Target, a limonene-1,2-epoxide hydrolase domain-containing protein from Mycobacteriaceae: MAFLEDRMSGGHPSNVHPRVELVKDAFATMAALDLDGYLKFFSDDVEHVLAPLPKITGKKSLRPALARGFRACVSGLTVSPLSVVQQGDSVISDRVDIAKLGPLWVRFRIKATMKFVDDKVVFWRDSIDYLSLIGWSLRGVVGILIPSLRPQPPATG

Starting design, a 90-residue minibinder: MKRKRTIRELADELIPKMPRYLNDFANGASSKKREREKKEILELAYELLVYDDDEDDDEDEDEEEEEDELVVFIIFFLLFFLAALDELSS

Computed backbone of the complex, before any changes:
């Protein structure tokens, strides 16, 4: 018995849940810059939050924001999930994204919280570690001047 | 019916509000004034984020690429800017 009933009622963290697999699949579409594939995981009424920016409500409004972001990352994007677990009725992830934005490589440490109705995401919150962002952004500027210091993707595994 | 503002018009309105906010922050503006100014900035950022390219058929490919870069840069800088000021106030 996989203790699914206890985990659903008790909020015990788990990385062996169907919604965890859905989130891992969503990250794969993000890494592939597959906008249509990524959006298929979302309900039409999804709420997307990246504080301090205002909440985006609805897939129709979310699509242009994601499309522009994906186009900006076409020169380089790595999405590296460090953990993806079910916690209560939410999936929690911790990941590192590395993106090339113009001449600058930027590293984002992102904690995400996702909630579902059936098999669709109805809520997605990204929380960026801004201290890491500031530190790695400064290193990225140095990397333009001294290429041997450019940020590297985290090792898989 | 009001005309839909372009990305460049939204950016031109947003960008000057950031040094205004910094100046008022540095001069000890009240929490209420800082929140109002931050809300103004964030409302413009929302309009840039959800700007729907599909309703604009007259842009050429070079302008679209430049506008994508402008929006992404503004949002990235704004996230950095607000996070840095929040750290100074904590």
């Amino acid at each position: 018995m996989a203790f699914l009933e206890d985990r659903m009622s008790g909020g015990h963290p788990s990385n062996v849940h169907p919604r965890v697999e859905l989130v891992k699949d969503a990250f794969a579409t993000m890494a592939a810059l597959d906008l249509d594939g990524y959006l298929k995981f979302f309900s039409d009424d999804v709420e997307h939050v990246l504080a301090p920016l205002p909440k985006i409500t609805g897939k129709k409004s979310l699509r242009p924001a994601l499309a522009r972001g994906f186009r900006a990352c076409v020169s380089g994007l790595t999405v590296s999930p460090l953990s993806v677990v079910q916690q209560g009725d939410s999936v929690i992830s911790d990941r590192v994204d590395i993106a090339k934005l113009g001449p600058l490589w930027v590293r984002f440490r992102i904690k995400a919280t996702m909630k579902f109705v059936d098999d669709k995401v109805v809520f997605w919150r990204d929380s960026i570690d801004y201290l890491s962002l500031i530190g790695w952004s400064l290193r990225g500027v140095v990397g333009i001047l001294i290429p041997s210091l450019r940020p590297q993707p985290p090792a898989t595994g | 019916m009001k005309r839909k503002r372009t990305i460049r018009e939204l950016a031109d309105e947003l960008i000057p509000k950031m040094p205004r906010y910094l100046n008022d922050f540095a001069n000890g503006a009240s929490s209420k004034k800082r929140e109002r100014e931050k809300k103004e900035i964030l409302e413009l950022a929302y309009e840039l984020l959800v700007y729907d390219d599909d309703e604009d058929d007259d842009e050429d490919e070079d302008e679209e690429e430049e506008e994508d870069e402008l929006v992404v840069f503004i949002i990235f800088f704004l996230l950095f800017f607000l996070a840095a000021l929040d750290e100074l106030s904590s």

The site on the target combines a loop running from Leu50 to Ile56, a helical stretch bearing Ala65, Arg68, Arg71 and Ala72, and a hydrophobic surface that includes Val106, Phe108, Tyr130, Leu133 and Ile134. The binder meets it mainly through helices 2 and 3. All structures and outcomes here are computed, and none has been measured. Each variant is compared with its parent, the best design up to that point.

## Y51K

Binder Tyr51, in the loop after helix 2, only grazes target Pro64 and Arg68. The mutation to lysine is computed to be strongly unfavorable, and no reliable binding mode emerges. Such light contacts do not explain so large a loss, though the ring may support the binder's own loop.

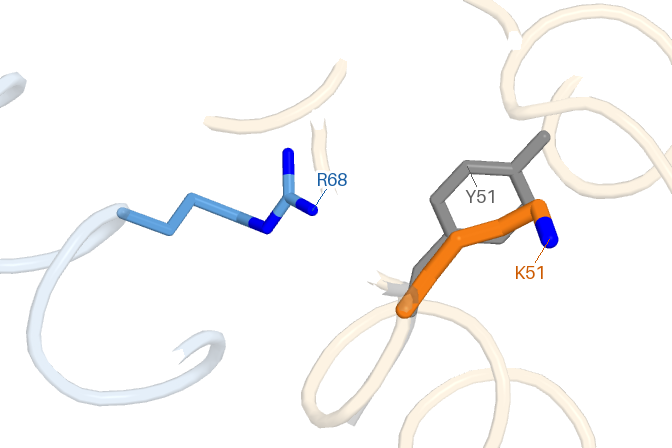
Y51K beside target Arg68, with the old side chain gray, the new one orange and target residues blue. Here and below, any dashes link polar atoms that lie close in one sampled model; the text goes by what most predictions agree on, which may be fewer bonds.

## V72K

Val72, on binder helix 3, rests against target Arg68 and Ala72. With lysine here, the variant ranks far worse. The complex cannot be modelled with confidence, probably because a long, charged side chain fits poorly where a compact nonpolar one was packed.

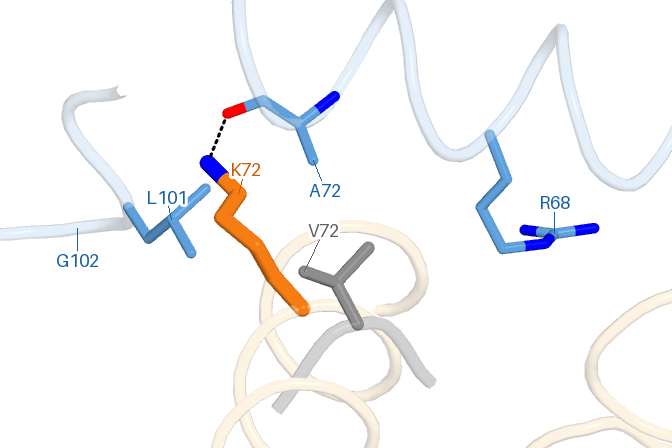
V72K with target Arg68, Ala72, Leu101 and Gly102.

## Y46I

On binder helix 2, Tyr46 lies against target Pro54 and Ile56. The isoleucine variant is expected to be a much weaker binder. It touches the same two residues, but the binder shifts: its Asp68 loses target Arg68, while its Glu69 pairs with target Arg68 and Arg71. The broad aromatic ring may set a docking position that a smaller, branched side chain cannot hold.

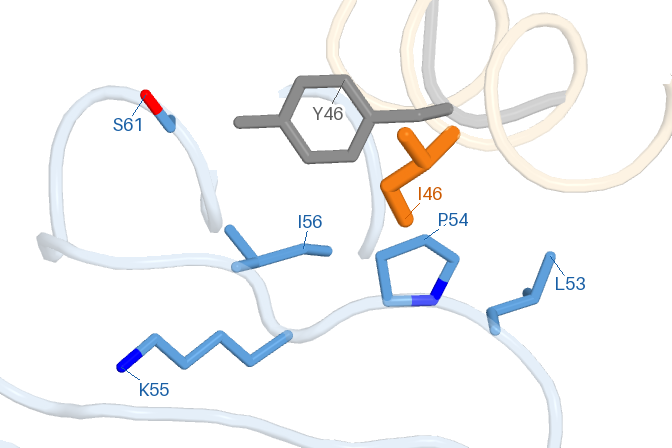
Y46I with target Leu53, Pro54, Lys55, Ile56 and Ser61.

## L42I

Leu42, also on binder helix 2, covers target Pro52, Leu53 and Pro54. Exchanging it for isoleucine is computed to be highly unfavorable and leaves the placement of the binder uncertain. The two residues are isomers, so shape is the likely cause: branching next to the backbone may spoil the fit or strain the helix.

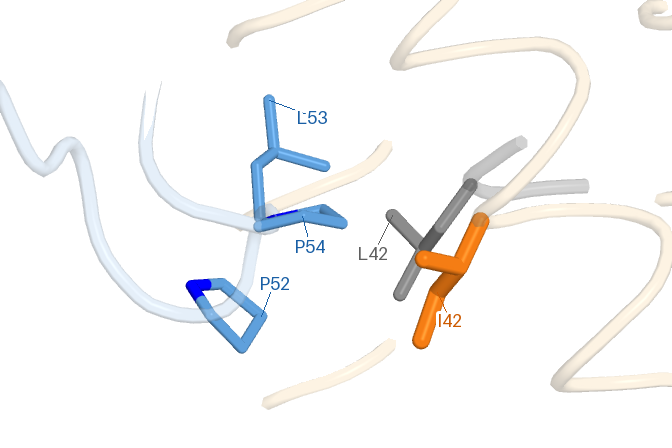
L42I with target Pro52, Leu53 and Pro54.

## F80M

Phe80, on binder helix 3, contacts target Ile134. The methionine variant ranks better and becomes the parent. Met80 reaches both Leu133 and Ile134, which suggests that a flexible nonpolar chain follows this surface better than a rigid ring. Elsewhere, binder Phe73 picks up target Leu101, and binder Leu49 trades packing on target Leu53 for a backbone hydrogen bond to target Arg68.

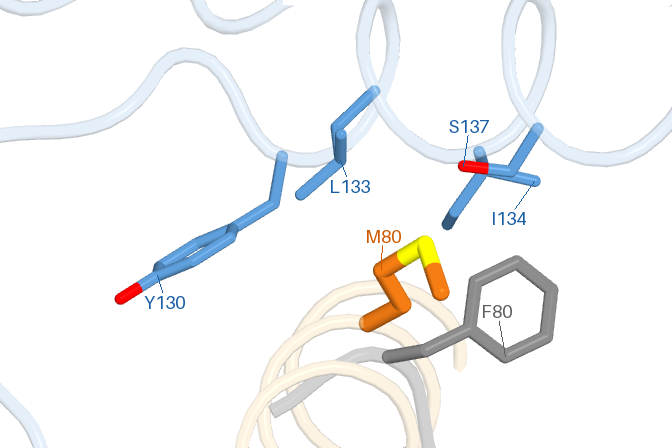
F80M with target Tyr130, Leu133, Ile134 and Ser137.

## V72D

In the new parent, binder Val72 touches target Arg68, Ala72 and Leu101. Aspartate at this position ranks far worse, with no dependable model of the complex. Since both charges fare badly, the likely problem is placing a charged group in a largely nonpolar contact, even with an arginine nearby.

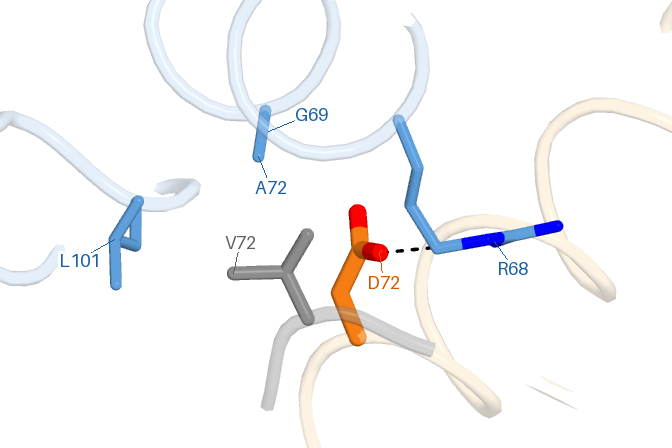
V72D with target Arg68, Gly69, Ala72 and Leu101.

## I75Q

Ile75, on binder helix 3, makes only glancing contact with target Leu53. A weaker binder is expected when it becomes glutamine. Gln75 has no consistent partner on the target, and binder Leu42 loses target Pro52 while binder Leu82 gains it. Isoleucine may help organize the nonpolar side chains that face the target loop.

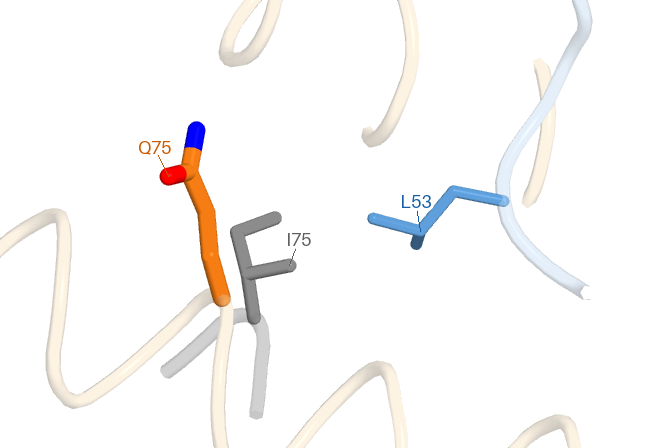
I75Q with target Leu53.

## E64Q

Glu64, on binder helix 3, forms a salt bridge with target Arg71 in the parent. The mutation to glutamine is computed to be favorable and is carried forward with F80M. Gln64 only brushes Arg71, and the backbones of binder Leu48 and Leu49 lose their hydrogen bonds to target Arg68. These contacts do not account for the gain. Removing a charge may ease repulsion within this very acidic stretch of the binder.

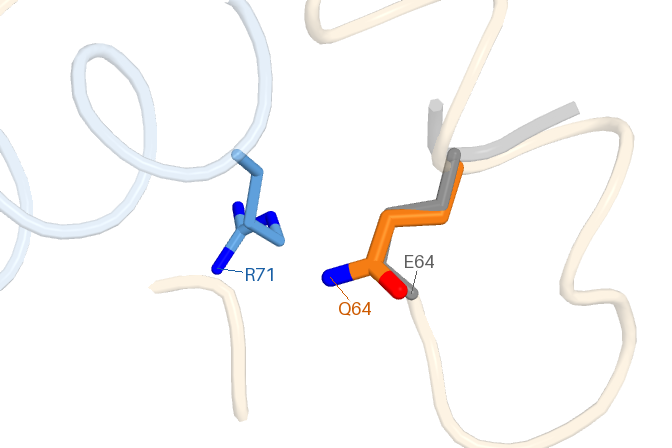
E64Q with target Arg71.

## I7D

Ile7, on binder helix 1, sits at the fringe of target Arg68. The aspartate variant ranks far worse. Asp7 does form a salt bridge with that arginine, but binder Leu42 loses target Pro54, and binder Phe76 moves from target Val106 and Leu133 to Ile128. The new charge may disturb packing between the binder's helices, at a cost that one ion pair cannot repay.

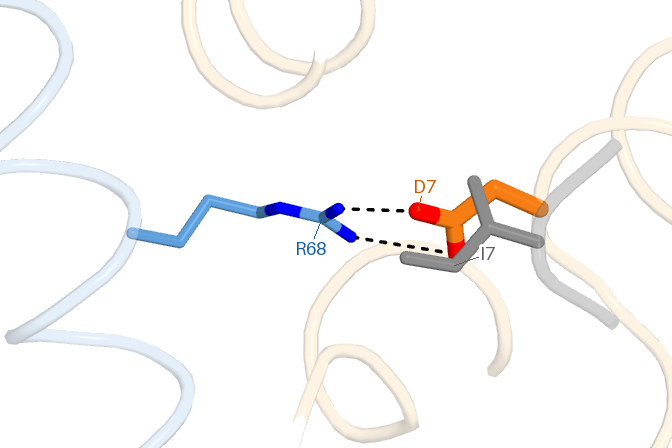
I7D with target Arg68.

## V72I

Binder Val72 now packs against target Ala72 and Leu101. Isoleucine leaves the ranking essentially unchanged, so the parent keeps valine. Ile72 contacts target Arg68 and Ala72. Together with the lysine and aspartate variants, this suggests that the position needs a nonpolar side chain but has room for one more carbon.

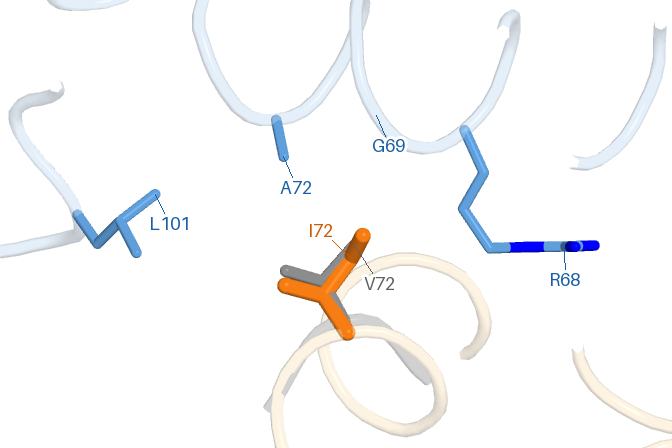
V72I with target Arg68, Gly69, Ala72 and Leu101.

## L48I

Leu48, on binder helix 2, has only marginal contact with target Arg68. Its replacement by isoleucine is computed to be unfavorable. The contacts stay the same and offer no explanation, although isoleucine's lower helix propensity could matter.

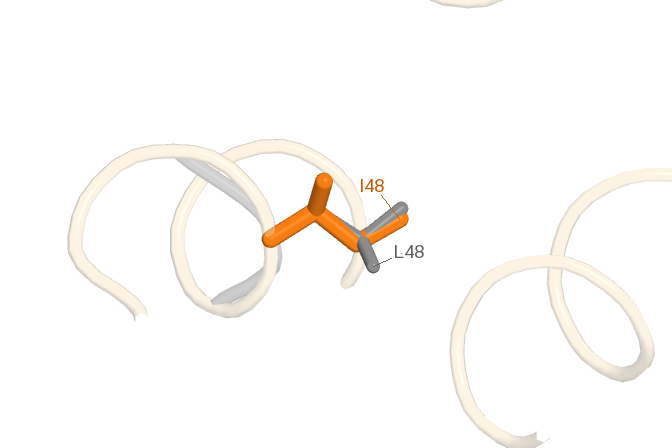
L48I, with no target residue near enough to be drawn.

## V71T

Val71, on binder helix 3, leans on target Arg68. With threonine, the variant is expected to be a weaker binder. The contact survives, but a hydroxyl replaces a methyl group and is probably a poorer partner for the aliphatic part of the arginine.

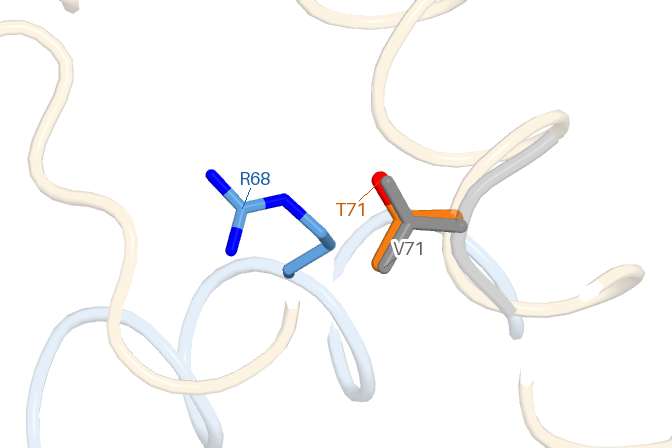
V71T with target Arg68.

## L79R

Further along binder helix 3, Leu79 contacts target Pro52, Leu53 and Tyr130. The arginine variant ranks about level with the parent and is not adopted. Arg79 packs against target Leu50, Pro52, Leu53 and Ile128, and hydrogen bonds to the backbone of target Ala51 and Asp126. These gains may be offset by the cost of burying a charge and by lost contacts, including that of binder Leu42 with target Pro52.

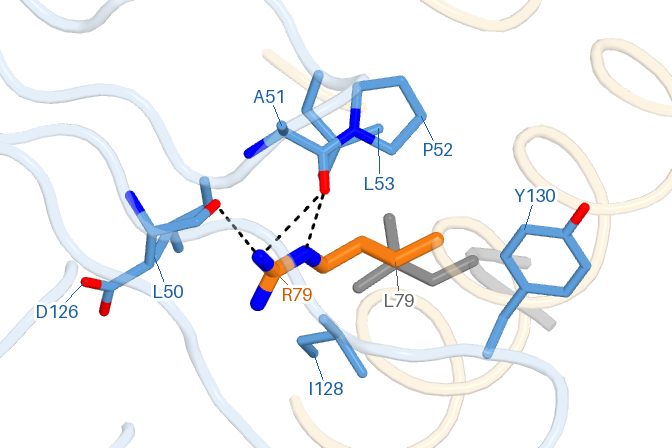
L79R with target Leu50, Ala51, Pro52, Leu53, Asp126, Ile128 and Tyr130.

## D53N

Asp53, in the binder loop, makes salt bridges with target Arg68 and Arg71. Changing it to asparagine is computed to be roughly neutral, and the parent stands. Asn53 scarcely reaches Arg68, but the backbones of binder Leu48 and Leu49 regain their hydrogen bonds to it, perhaps compensating for the lost ion pairs.

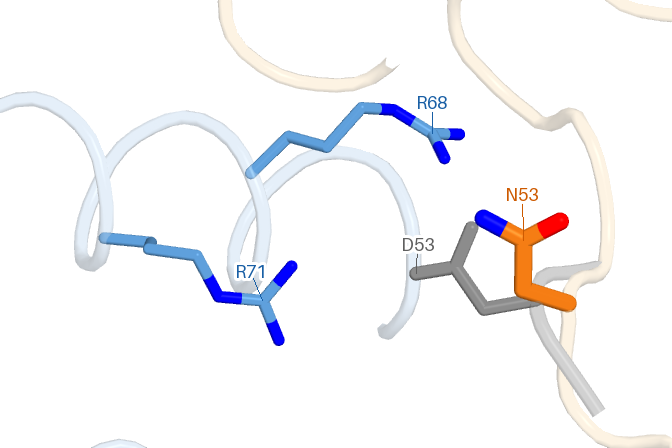
D53N with target Arg68 and Arg71.

## Y51N

Binder Tyr51 still makes only light contact with target Pro64 and Arg68. Asparagine here ranks far worse. Its backbone hydrogen bonds to target Arg68, while binder Asp53 loses its salt bridge to target Arg71. That loss is an unlikely explanation, given D53N. With both lysine and asparagine faring badly, a role for the ring in shaping the binder loop is plausible.

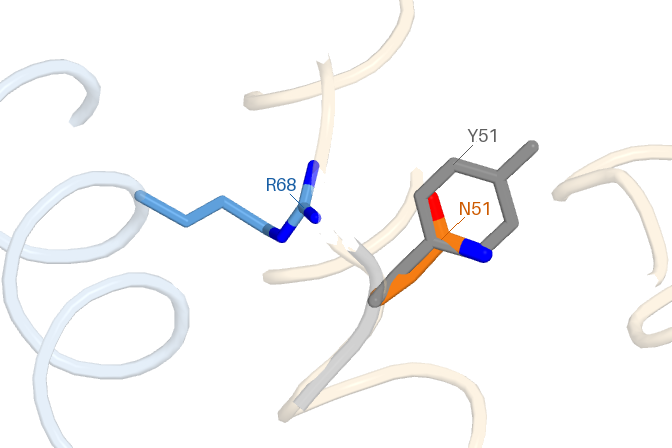
Y51N with target Arg68.

## What the target favors

The best design is F80M/E64Q, which ranks far better than the start and has a confidently predicted interface: MKRKRTIRELADELIPKMPRYLNDFANGASSKKREREKKEILELAYELLVYDDDEDDDEDEDEQEEEDELVVFIIFFLLMFLAALDELSS

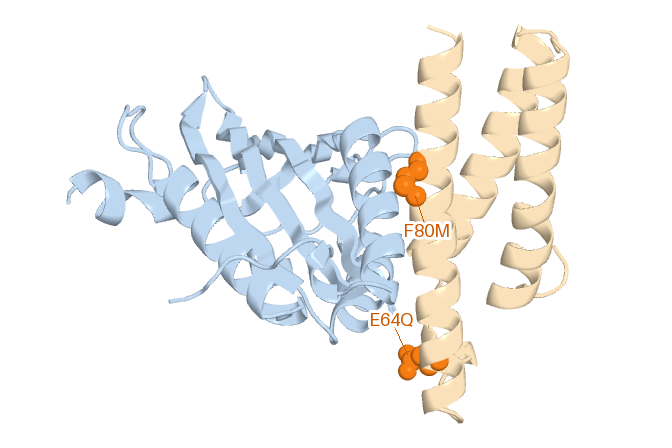
The final complex, with the target pale blue, the binder pale orange and the side chains that differ from the start as orange spheres.

The predictions favor a mostly nonpolar interface with closely matched shapes. Against the target's Pro52 to Ile56 loop, the binder does best with leucine at 42 and tyrosine at 46. On binder helix 3, they favor valine at 71, valine or isoleucine at 72, and flexible methionine at 80 against target Leu133 and Ile134. Binder position 79 accepts either leucine or an arginine that reaches the target backbone. Binder Leu49, Val50, Asp68, Phe76, Ala83 and Glu87 also contribute contacts, but their requirements are untested.

Target Arg68 and Arg71 invite acidic partners, yet more salt bridges do not mean stronger predicted binding: binder position 53 tolerates an amide, and position 64 prefers one. The models argue against a charge at binder position 72, isoleucine at 42, 46 or 48, and polar replacements for binder Ile7, Tyr51, Val71 or Ile75, even where the original side chain hardly meets the target.